User: The target is an ArnR1-like winged helix-turn-helix domain-containing protein from a Candidatus Woesearchaeota archaeon, possibly just one domain: MKQRRSREEVIHDMLFAIQQKGGAIKPTHLLYKANLSHDALQRYLEDLIKAGLVAEEKVKGGRKNFVLQESGYHFLEQYKKFKEFSDAFGI

The starting binder is this nanobody: QVQLVESGGGLVQAGGSLRLSCAASGINFQFNYLAWYRQDPGKQRALVARINLALQTIYDDSVKGRFTISRDNAKNTVHLQMNSLKPEDTAVYYCNAEDLLTGREYWGQGTQVTVSS

Co-folded model of the target and the binder:
Amino acid sequence: MKQRRSREEVIHDMLFAIQQKGGAIKPTHLLYKANLSHDALQRYLEDLIKAGLVAEEKVKGGRKNFVLQESGYHFLEQYKKFKEFSDAFGI
Amino acid sequence: QVQLVESGGGLVQAGGSLRLSCAASGINFQFNYLAWYRQDPGKQRALVARINLALQTIYDDSVKGRFTISRDNAKNTVHLQMNSLKPEDTAVYYCNAEDLLTGREYWGQGTQVTVSS
Repeated sequence: MKQRRSREEVIHDMLFAIQQKGGAIKPTHLLYKANLSHDALQRYLEDLIKAGLVAEEKVKGGRKNFVLQESGYHFLEQYKKFKEFSDAFGI
Repeated sequence: QVQLVESGGGLVQAGGSLRLSCAASGINFQFNYLAWYRQDPGKQRALVARINLALQTIYDDSVKGRFTISRDNAKNTVHLQMNSLKPEDTAVYYCNAEDLLTGREYWGQGTQVTVSS
């Protein structure tokens, strides 16, 4: 019974999905793994690229992959610590 | 309550330098894009410099090579080093933070920079 994810949850799910694929993911696979519409995926990706957490990587044939940057791995680590702290305080 | 407080503005002669600082409380800068904007009377605020979570920077063309934005997430601060100042740099400068996680945007109250001939 999924209703809606918060922006924070979507951002986490997208970054986590890329990490689980070994740091790079095809657009169509990210769309599926993030459970988003095409338009929503594009908006979030723009934010993540602007933030420096994800980069586009050109591959043969003019296609693109999305690559988790060092800052993206760091973000996931810091976010996990933040959530563990919040949970410990009953927030 | 989120507060962004700018400091370091003032009067300086052309060719001089100033360092603007912005300190935050009530938010964690590490999850924020940070920027400095300027505002001229009767105009909308214009981007001067931005720094993202990965320390990548963007500058308005008029300030490239003269201004440097930097951040210190541990101290919850962002800075603008302003060198080789010109009278055209005279404006109110605002600190800006945009939270990646919430999408919310925060502004300081602004600090006046005045560059005399």

How does it sit?

Expert: All structures and binding effects here are computed, so they may be mistaken. Numbering runs sequentially along each chain, not by an antibody scheme.

The binder lies against a mostly helical surface. In CDR1, Phe31 touches target Phe75 and Phe82, while Tyr33 hydrogen-bonds to the backbone of target Asp47. CDR2 makes hydrogen bonds with the backbone of target Lys50 and Ala51. In CDR3, Glu98 forms a salt bridge with target Lys50, and Leu100 and Leu101 meet target Phe75. This design is the current lead.

User: The first step makes Tyr33→Gln, Leu53→Gln and Leu101→Met, one in each CDR. What happens?

Expert: Computed binding goes down sharply. Tyr33 rested against target Lys50 and Ala51, and both leucines against target Phe75. Polar glutamines may cover those surfaces poorly, but the variant has no reliable pose, so its contacts are unknown.

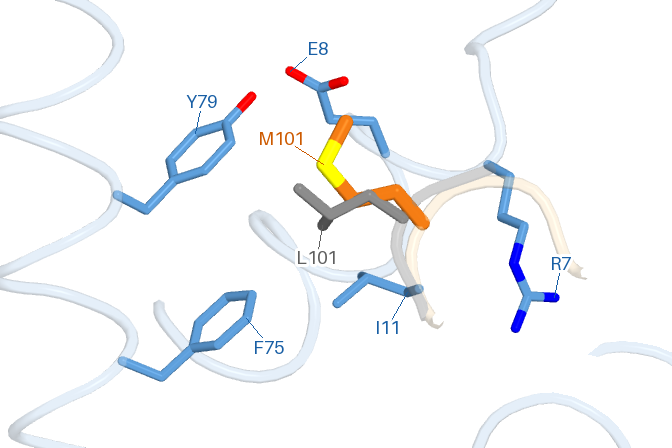
Leu101→Met overlaid on the earlier pose near target Glu8, Phe75 and Tyr79, with the old side chain gray, the new orange and target residues blue. These views use one predicted model apiece and draw its polar contacts as dashes; the discussion ignores those that don't recur across predictions.

User: What about Ala54→Leu in CDR2, with Leu101→Trp and Gly103→Ser in CDR3?

Expert: These are predicted to be very harmful. Ala54 sat against target Gly52, Leu101 against target Glu8, Phe75 and Tyr79, and Gly103 grazed target Arg7. All grow, so crowding is plausible, though the model cannot place the variant with confidence.

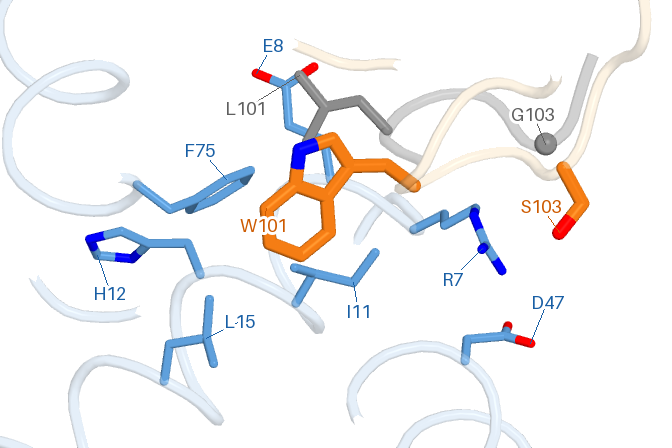
Leu101→Trp and Gly103→Ser overlaid on the earlier pose near target Arg7, Glu8 and Phe75.

User: And Gln56→Tyr in CDR2 with Thr102→Glu in CDR3?

Expert: Computed binding falls a long way. The original residues only brushed target Gly52 and Arg7, respectively. No dependable pose emerges, and such light contacts don't explain the loss.

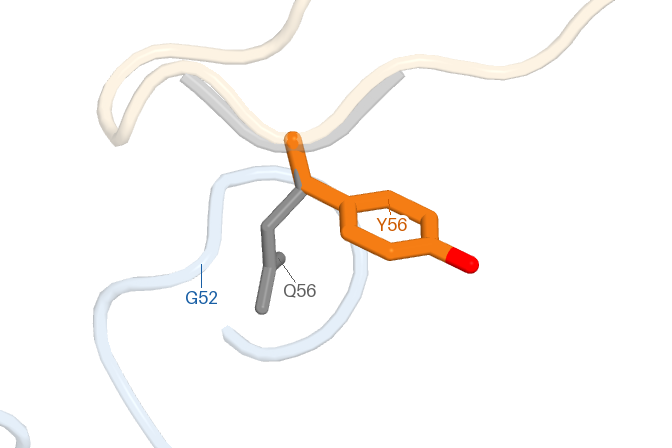
Gln56→Tyr overlaid on the earlier pose beside target Gly52.

User: How do Asn52→Trp, Leu53→Phe and Gly103→Tyr fare?

Expert: The trio is predicted to be severely harmful. Asn52 hydrogen-bonded to the backbone of target Lys50, and the binder's Leu53 made a backbone-to-backbone bond with target Ala51. Large rings might obstruct that close approach, although the new arrangement is uncertain.

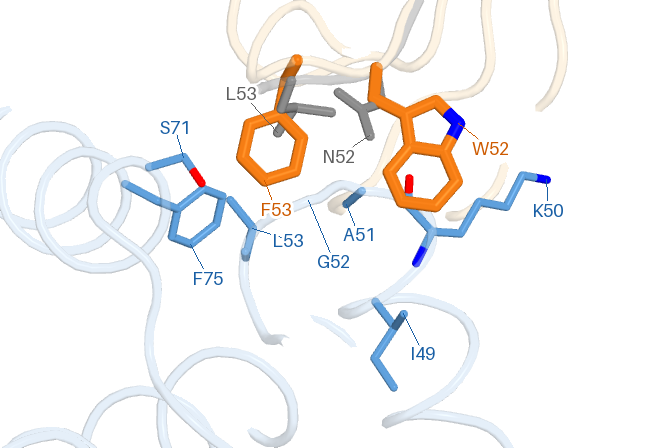
Asn52→Trp and Leu53→Phe overlaid on the earlier pose near target Lys50, Ala51 and Phe75.

User: Suppose the step is Leu53→Pro with Leu101→Ala.

Expert: Computed binding drops steeply, with no trustworthy pose. Both leucines touched target Phe75. Alanine has much less reach, while proline restricts the backbone and lacks an amide hydrogen, which could disturb the bond to target Ala51.

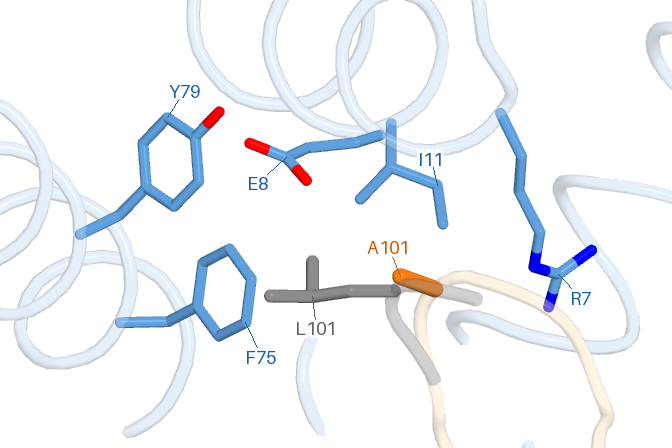
Leu101→Ala overlaid on the earlier pose near target Glu8, Phe75 and Tyr79.

User: What comes of Phe31→Tyr, Leu53→Ile and Leu100→Gly?

Expert: They are predicted to be very harmful together. All three original residues met target Phe75, and Leu100 also lay against target Ile11 and Leu48. Glycine would leave that hydrophobic patch uncovered, but with the pose unresolved, the subtler substitutions remain suspects too.

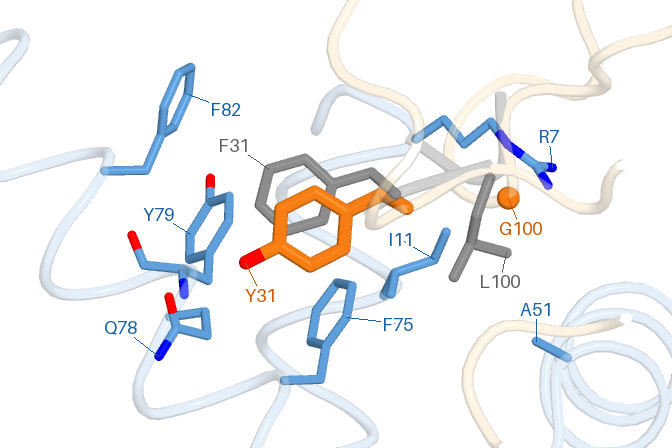
Leu100→Gly and Phe31→Tyr overlaid on the earlier pose near target Ile11, Phe75 and Phe82.

User: And Phe31→Leu, Tyr33→Arg and Leu101→Val?

Expert: Computed binding goes far down, and the variant finds no convincing position. Smaller side chains at 31 and 101 may lose touch with the target's aromatic rings. Arginine would also bring positive charge to where Tyr33 met target Lys50.

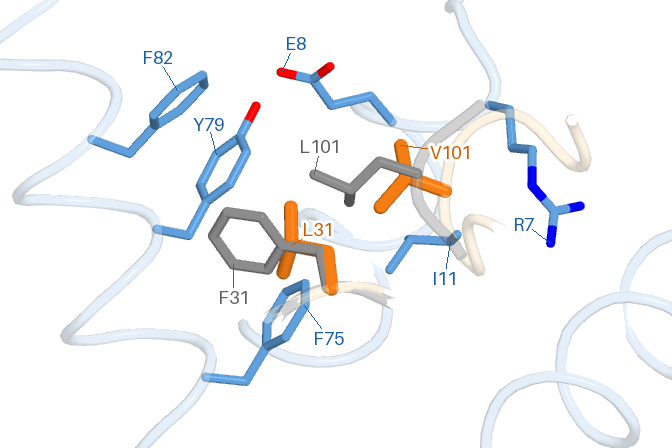
Leu101→Val and Phe31→Leu overlaid on the earlier pose near target Phe75, Tyr79 and Phe82.

User: What if Tyr33→Arg comes with Leu100→Tyr?

Expert: That pairing is predicted to be highly harmful. Besides possible repulsion from target Lys50, a longer, polar-tipped ring must fit where leucine nestled among target Ile11, Leu48 and Phe75. Without a credible pose, both explanations are conjecture.

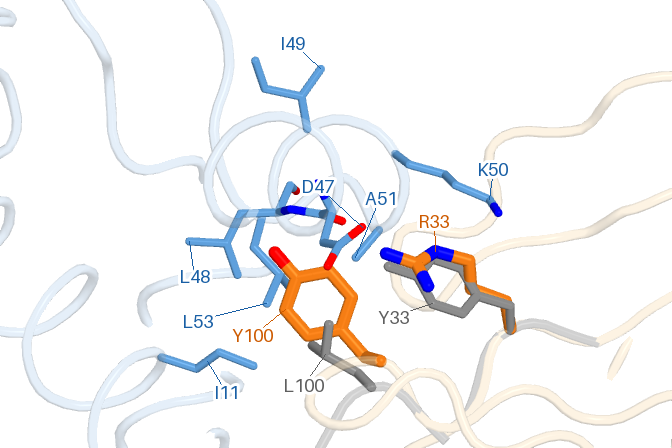
Leu100→Tyr and Tyr33→Arg overlaid on the earlier pose near target Ile11, Leu48 and Lys50.

User: How about Arg50→Gln and Asn52→Tyr, both in CDR2?

Expert: There is a large fall in computed binding. The binder's Arg50 lay against target Lys50, whose backbone bonded to Asn52. Tyrosine probably cannot reproduce the short amide's geometry, though the variant's placement is unclear.

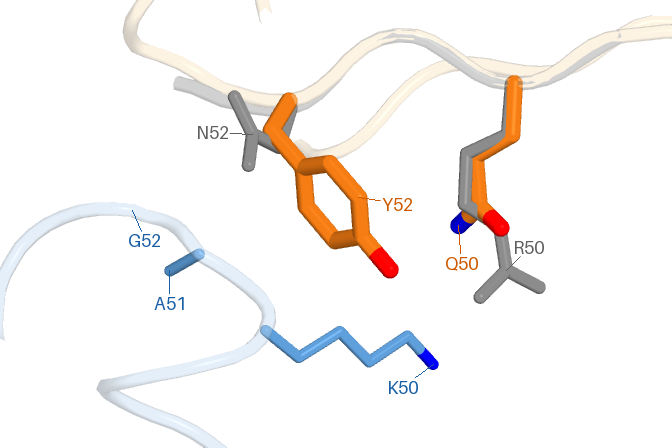
Asn52→Tyr and Arg50→Gln overlaid on the earlier pose near target Lys50, Ala51 and Gly52.

User: What do Ile58→Glu in CDR2 and Arg104→Glu in CDR3 do?

Expert: They are predicted to be very harmful, leaving no reliable pose. Both make the binder more negative, but neither original residue touched the target consistently, so contacts offer no explanation.

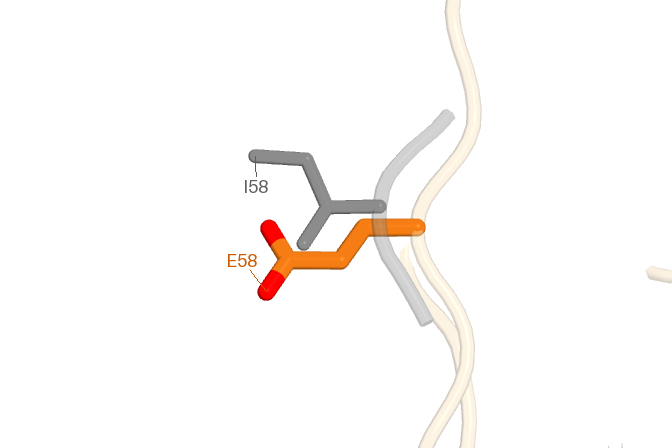
Ile58→Glu, with no target residue near enough to draw.

User: And Phe31→Trp with Asn52→Asp?

Expert: Computed binding declines heavily. Tryptophan is bulkier than the ring that met target Phe75 and Phe82. Aspartate resembles asparagine in shape but cannot donate a hydrogen bond to the backbone of target Lys50. Either might matter, as the pose is undetermined.

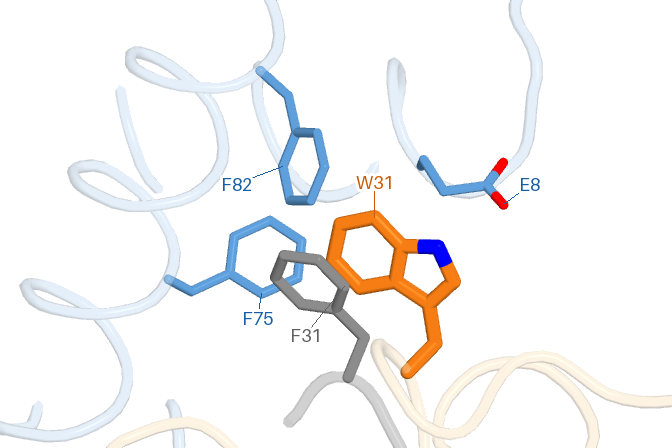
Phe31→Trp near target Glu8, Phe75 and Phe82.

User: What about Leu100→Trp and Thr102→Glu in CDR3?

Expert: This step is predicted to be strongly harmful, and the docking is uncertain. Leu100 also bonded to target Arg7 through its backbone. Tryptophan keeps the hydrophobic character but may be the wrong shape for that spot; the glutamate's share is unknown.

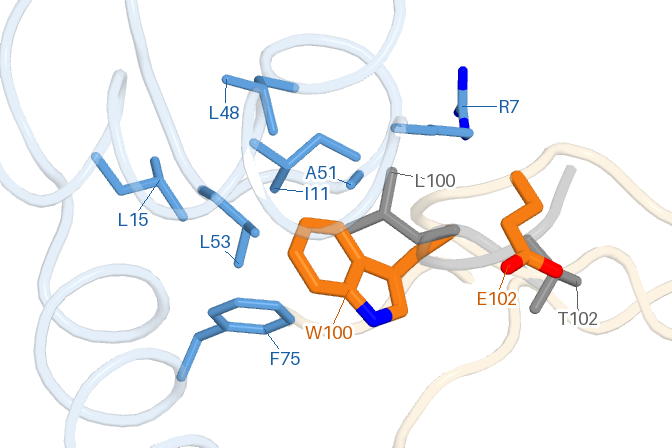
Leu100→Trp and Thr102→Glu overlaid on the earlier pose near target Arg7, Ile11 and Phe75.

User: How does Arg50→Ile with Leu101→Ile compare?

Expert: Computed binding is far lower, again without a dependable pose. Isoleucine is shorter than the arginine that reached target Lys50, and branches earlier than the leucine that met target Phe75 and Tyr79. Shape may therefore matter at either site.

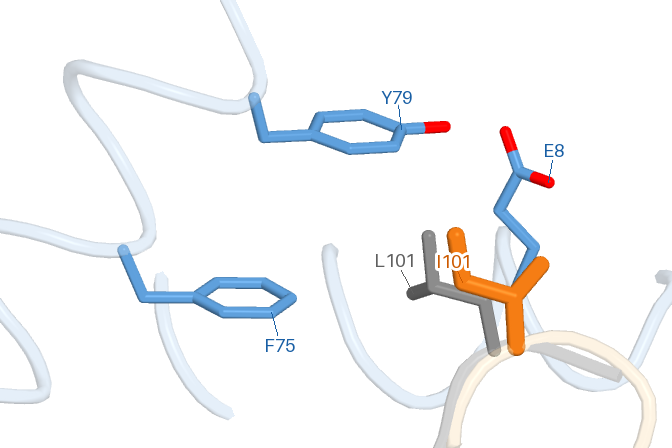
Leu101→Ile overlaid on the earlier pose near target Glu8, Phe75 and Tyr79.

User: And Tyr33→Arg, Leu53→Phe and Leu100→Asp?

Expert: The combination is predicted to be very harmful. Aspartate would place a charge against target Ile11, Leu48 and Phe75, where leucine could shed water cheaply. That is a likely cost, but the pose is unsettled and the other substitutions may contribute.

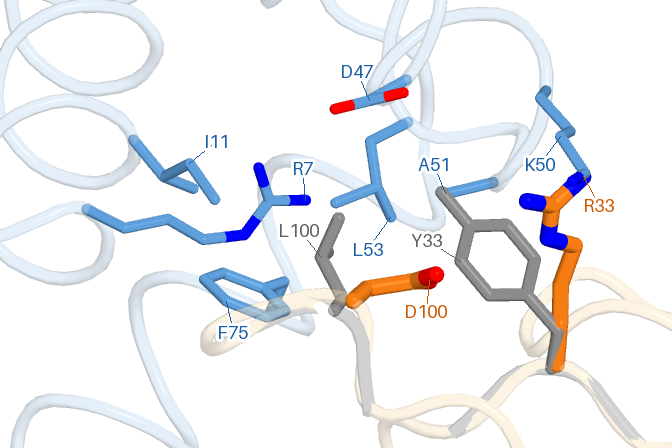
Leu100→Asp and Tyr33→Arg overlaid on the earlier pose near target Ile11, Lys50 and Phe75.

User: What happens with Tyr33→Val in CDR1 and Glu98→Asp in CDR3?

Expert: Computed binding goes up, and this becomes the current lead. Val33 keeps contact with target Ala51 but gives up tyrosine's bond to target Asp47, while Asp98 preserves the salt bridge to target Lys50. The binder's Ala54 loses its backbone bond to target Ala51, yet Leu100 gains contact with target Asp47 and Ala51. The shorter side chains may let CDR3 settle closer, though neither can be credited alone.

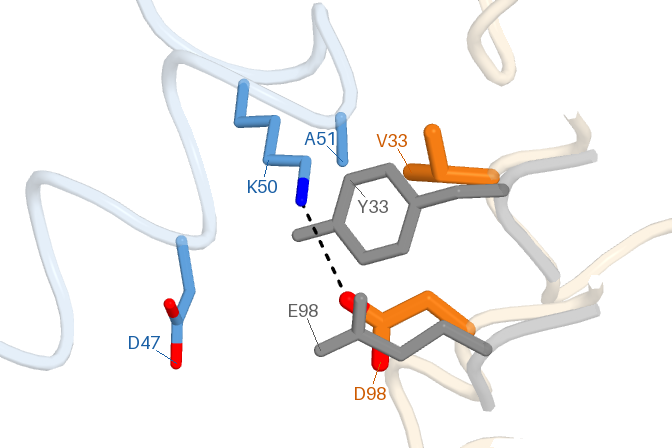
Tyr33→Val and Glu98→Asp near target Asp47, Lys50 and Ala51.

User: On that lead, what about Asn28→Phe in CDR1, with Asp98→Trp and Glu105→Asp in CDR3?

Expert: They are predicted to be helpful, and all carry forward into the current lead. Trp98 replaces the salt bridge with contact against target Asp47 and Lys50, and the binder's Phe31 now reaches target Gln78. A broad ring against lysine's long side chain may outweigh an exposed charge pair. Positions 28 and 105 make no lasting target contact before or after, but indirect effects remain possible.

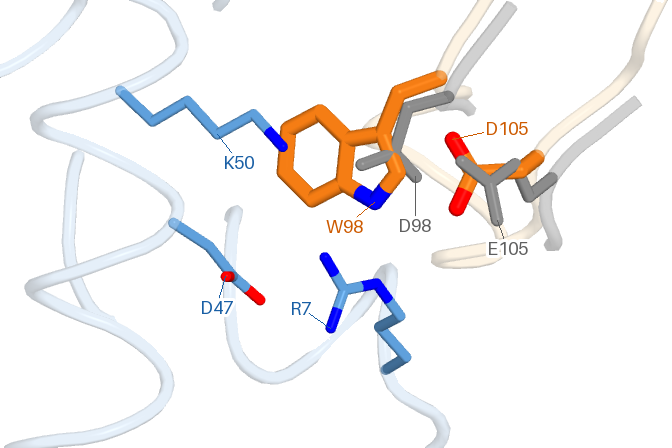
Asp98→Trp and Glu105→Asp, with target Arg7, Asp47 and Lys50.

User: And Ala54→Ser with Leu101→Tyr?

Expert: Computed binding goes down, so the current lead stays. Ser54 adds hydrogen bonds to target Ser71 and the backbone of target Gly52. Tyr101 keeps leucine's contact with target Phe75 and adds target Glu8. However, Leu100 loses target Leu48, which suggests that the new contacts don't repay a poorer hydrophobic fit.

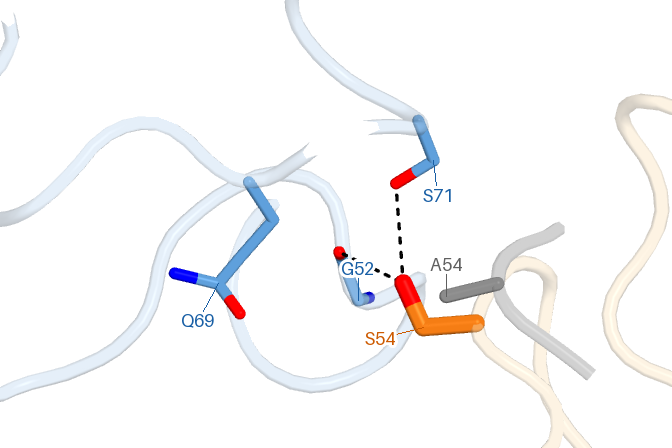
Ala54→Ser near target Gly52, Gln69 and Ser71.

User: What of Gln30→Glu in CDR1, with Asn52→Glu and Gln56→Thr in CDR2?

Expert: These are predicted to be very harmful. Glu30 loses the hydrogen bond Gln30 made to target Gln78. Glu52 still touches target Ala51 but no longer bonds to the backbone of target Lys50, and Thr56 drops a faint contact with target Gly52. The binder's Phe28 gains target Phe82, but its Arg50 leaves target Lys50 and its Ala54 leaves target Gly52. Swapping amides for carboxylates removes hydrogen-bond donors, which may loosen the fit.

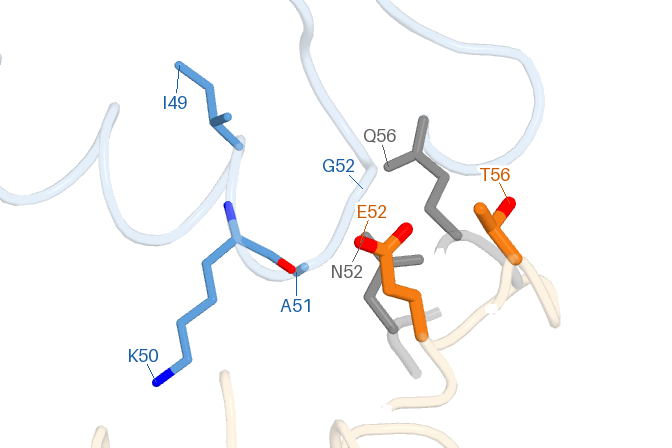
Asn52→Glu and Gln56→Thr near target Lys50, Ala51 and Gly52.

User: Which design is best overall?

Expert: The one carrying Asn28→Phe, Tyr33→Val, Glu98→Trp (by way of aspartate) and Glu105→Asp. Its computed binding is far above the start's, and its interface is confidently modelled: QVQLVESGGGLVQAGGSLRLSCAASGIFFQFNVLAWYRQDPGKQRALVARINLALQTIYDDSVKGRFTISRDNAKNTVHLQMNSLKPEDTAVYYCNAWDLLTGRDYWGQGTQVTVSS

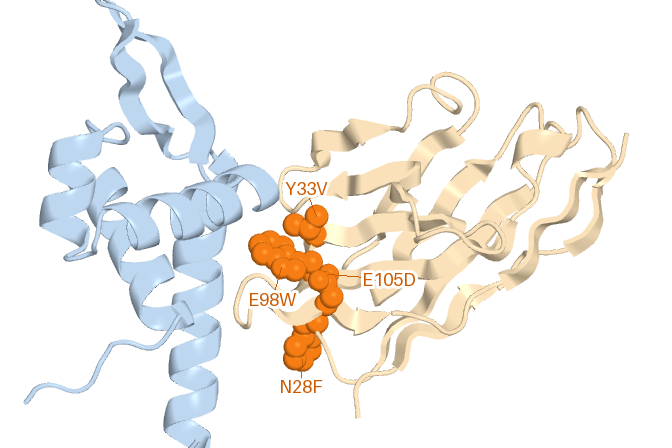
The final complex, with the target pale blue, the binder pale orange and side chains that differ from the start as orange spheres.

User: So what does this target want from a binder?

Expert: The predictions favor hydrophobic cover around target Phe75. The binder's Leu100 is central, touching that ring and target Ile11, Leu48, Ala51 and Leu53 while its backbone bonds to target Arg7. The binder's Phe31 and Leu101 flank it.

Around target Lys50 and Ala51, they favor a compact valine at binder position 33 and a broad tryptophan at 98, with no salt bridge required. The binder's Asn52 and Leu53 hold the target backbone there, small Ala54 fits against target Gly52, and Gln30 offers an amide to target Gln78. The binder's Arg50 stays against target Lys50 despite their like charges.

The predictions argue against acidic or bulky residues at binder position 52, arginine at 33, and replacing Phe31 or the leucines at 53, 100 and 101. Every step changed several residues at once, so these are cautions drawn from combinations, not verdicts on single substitutions.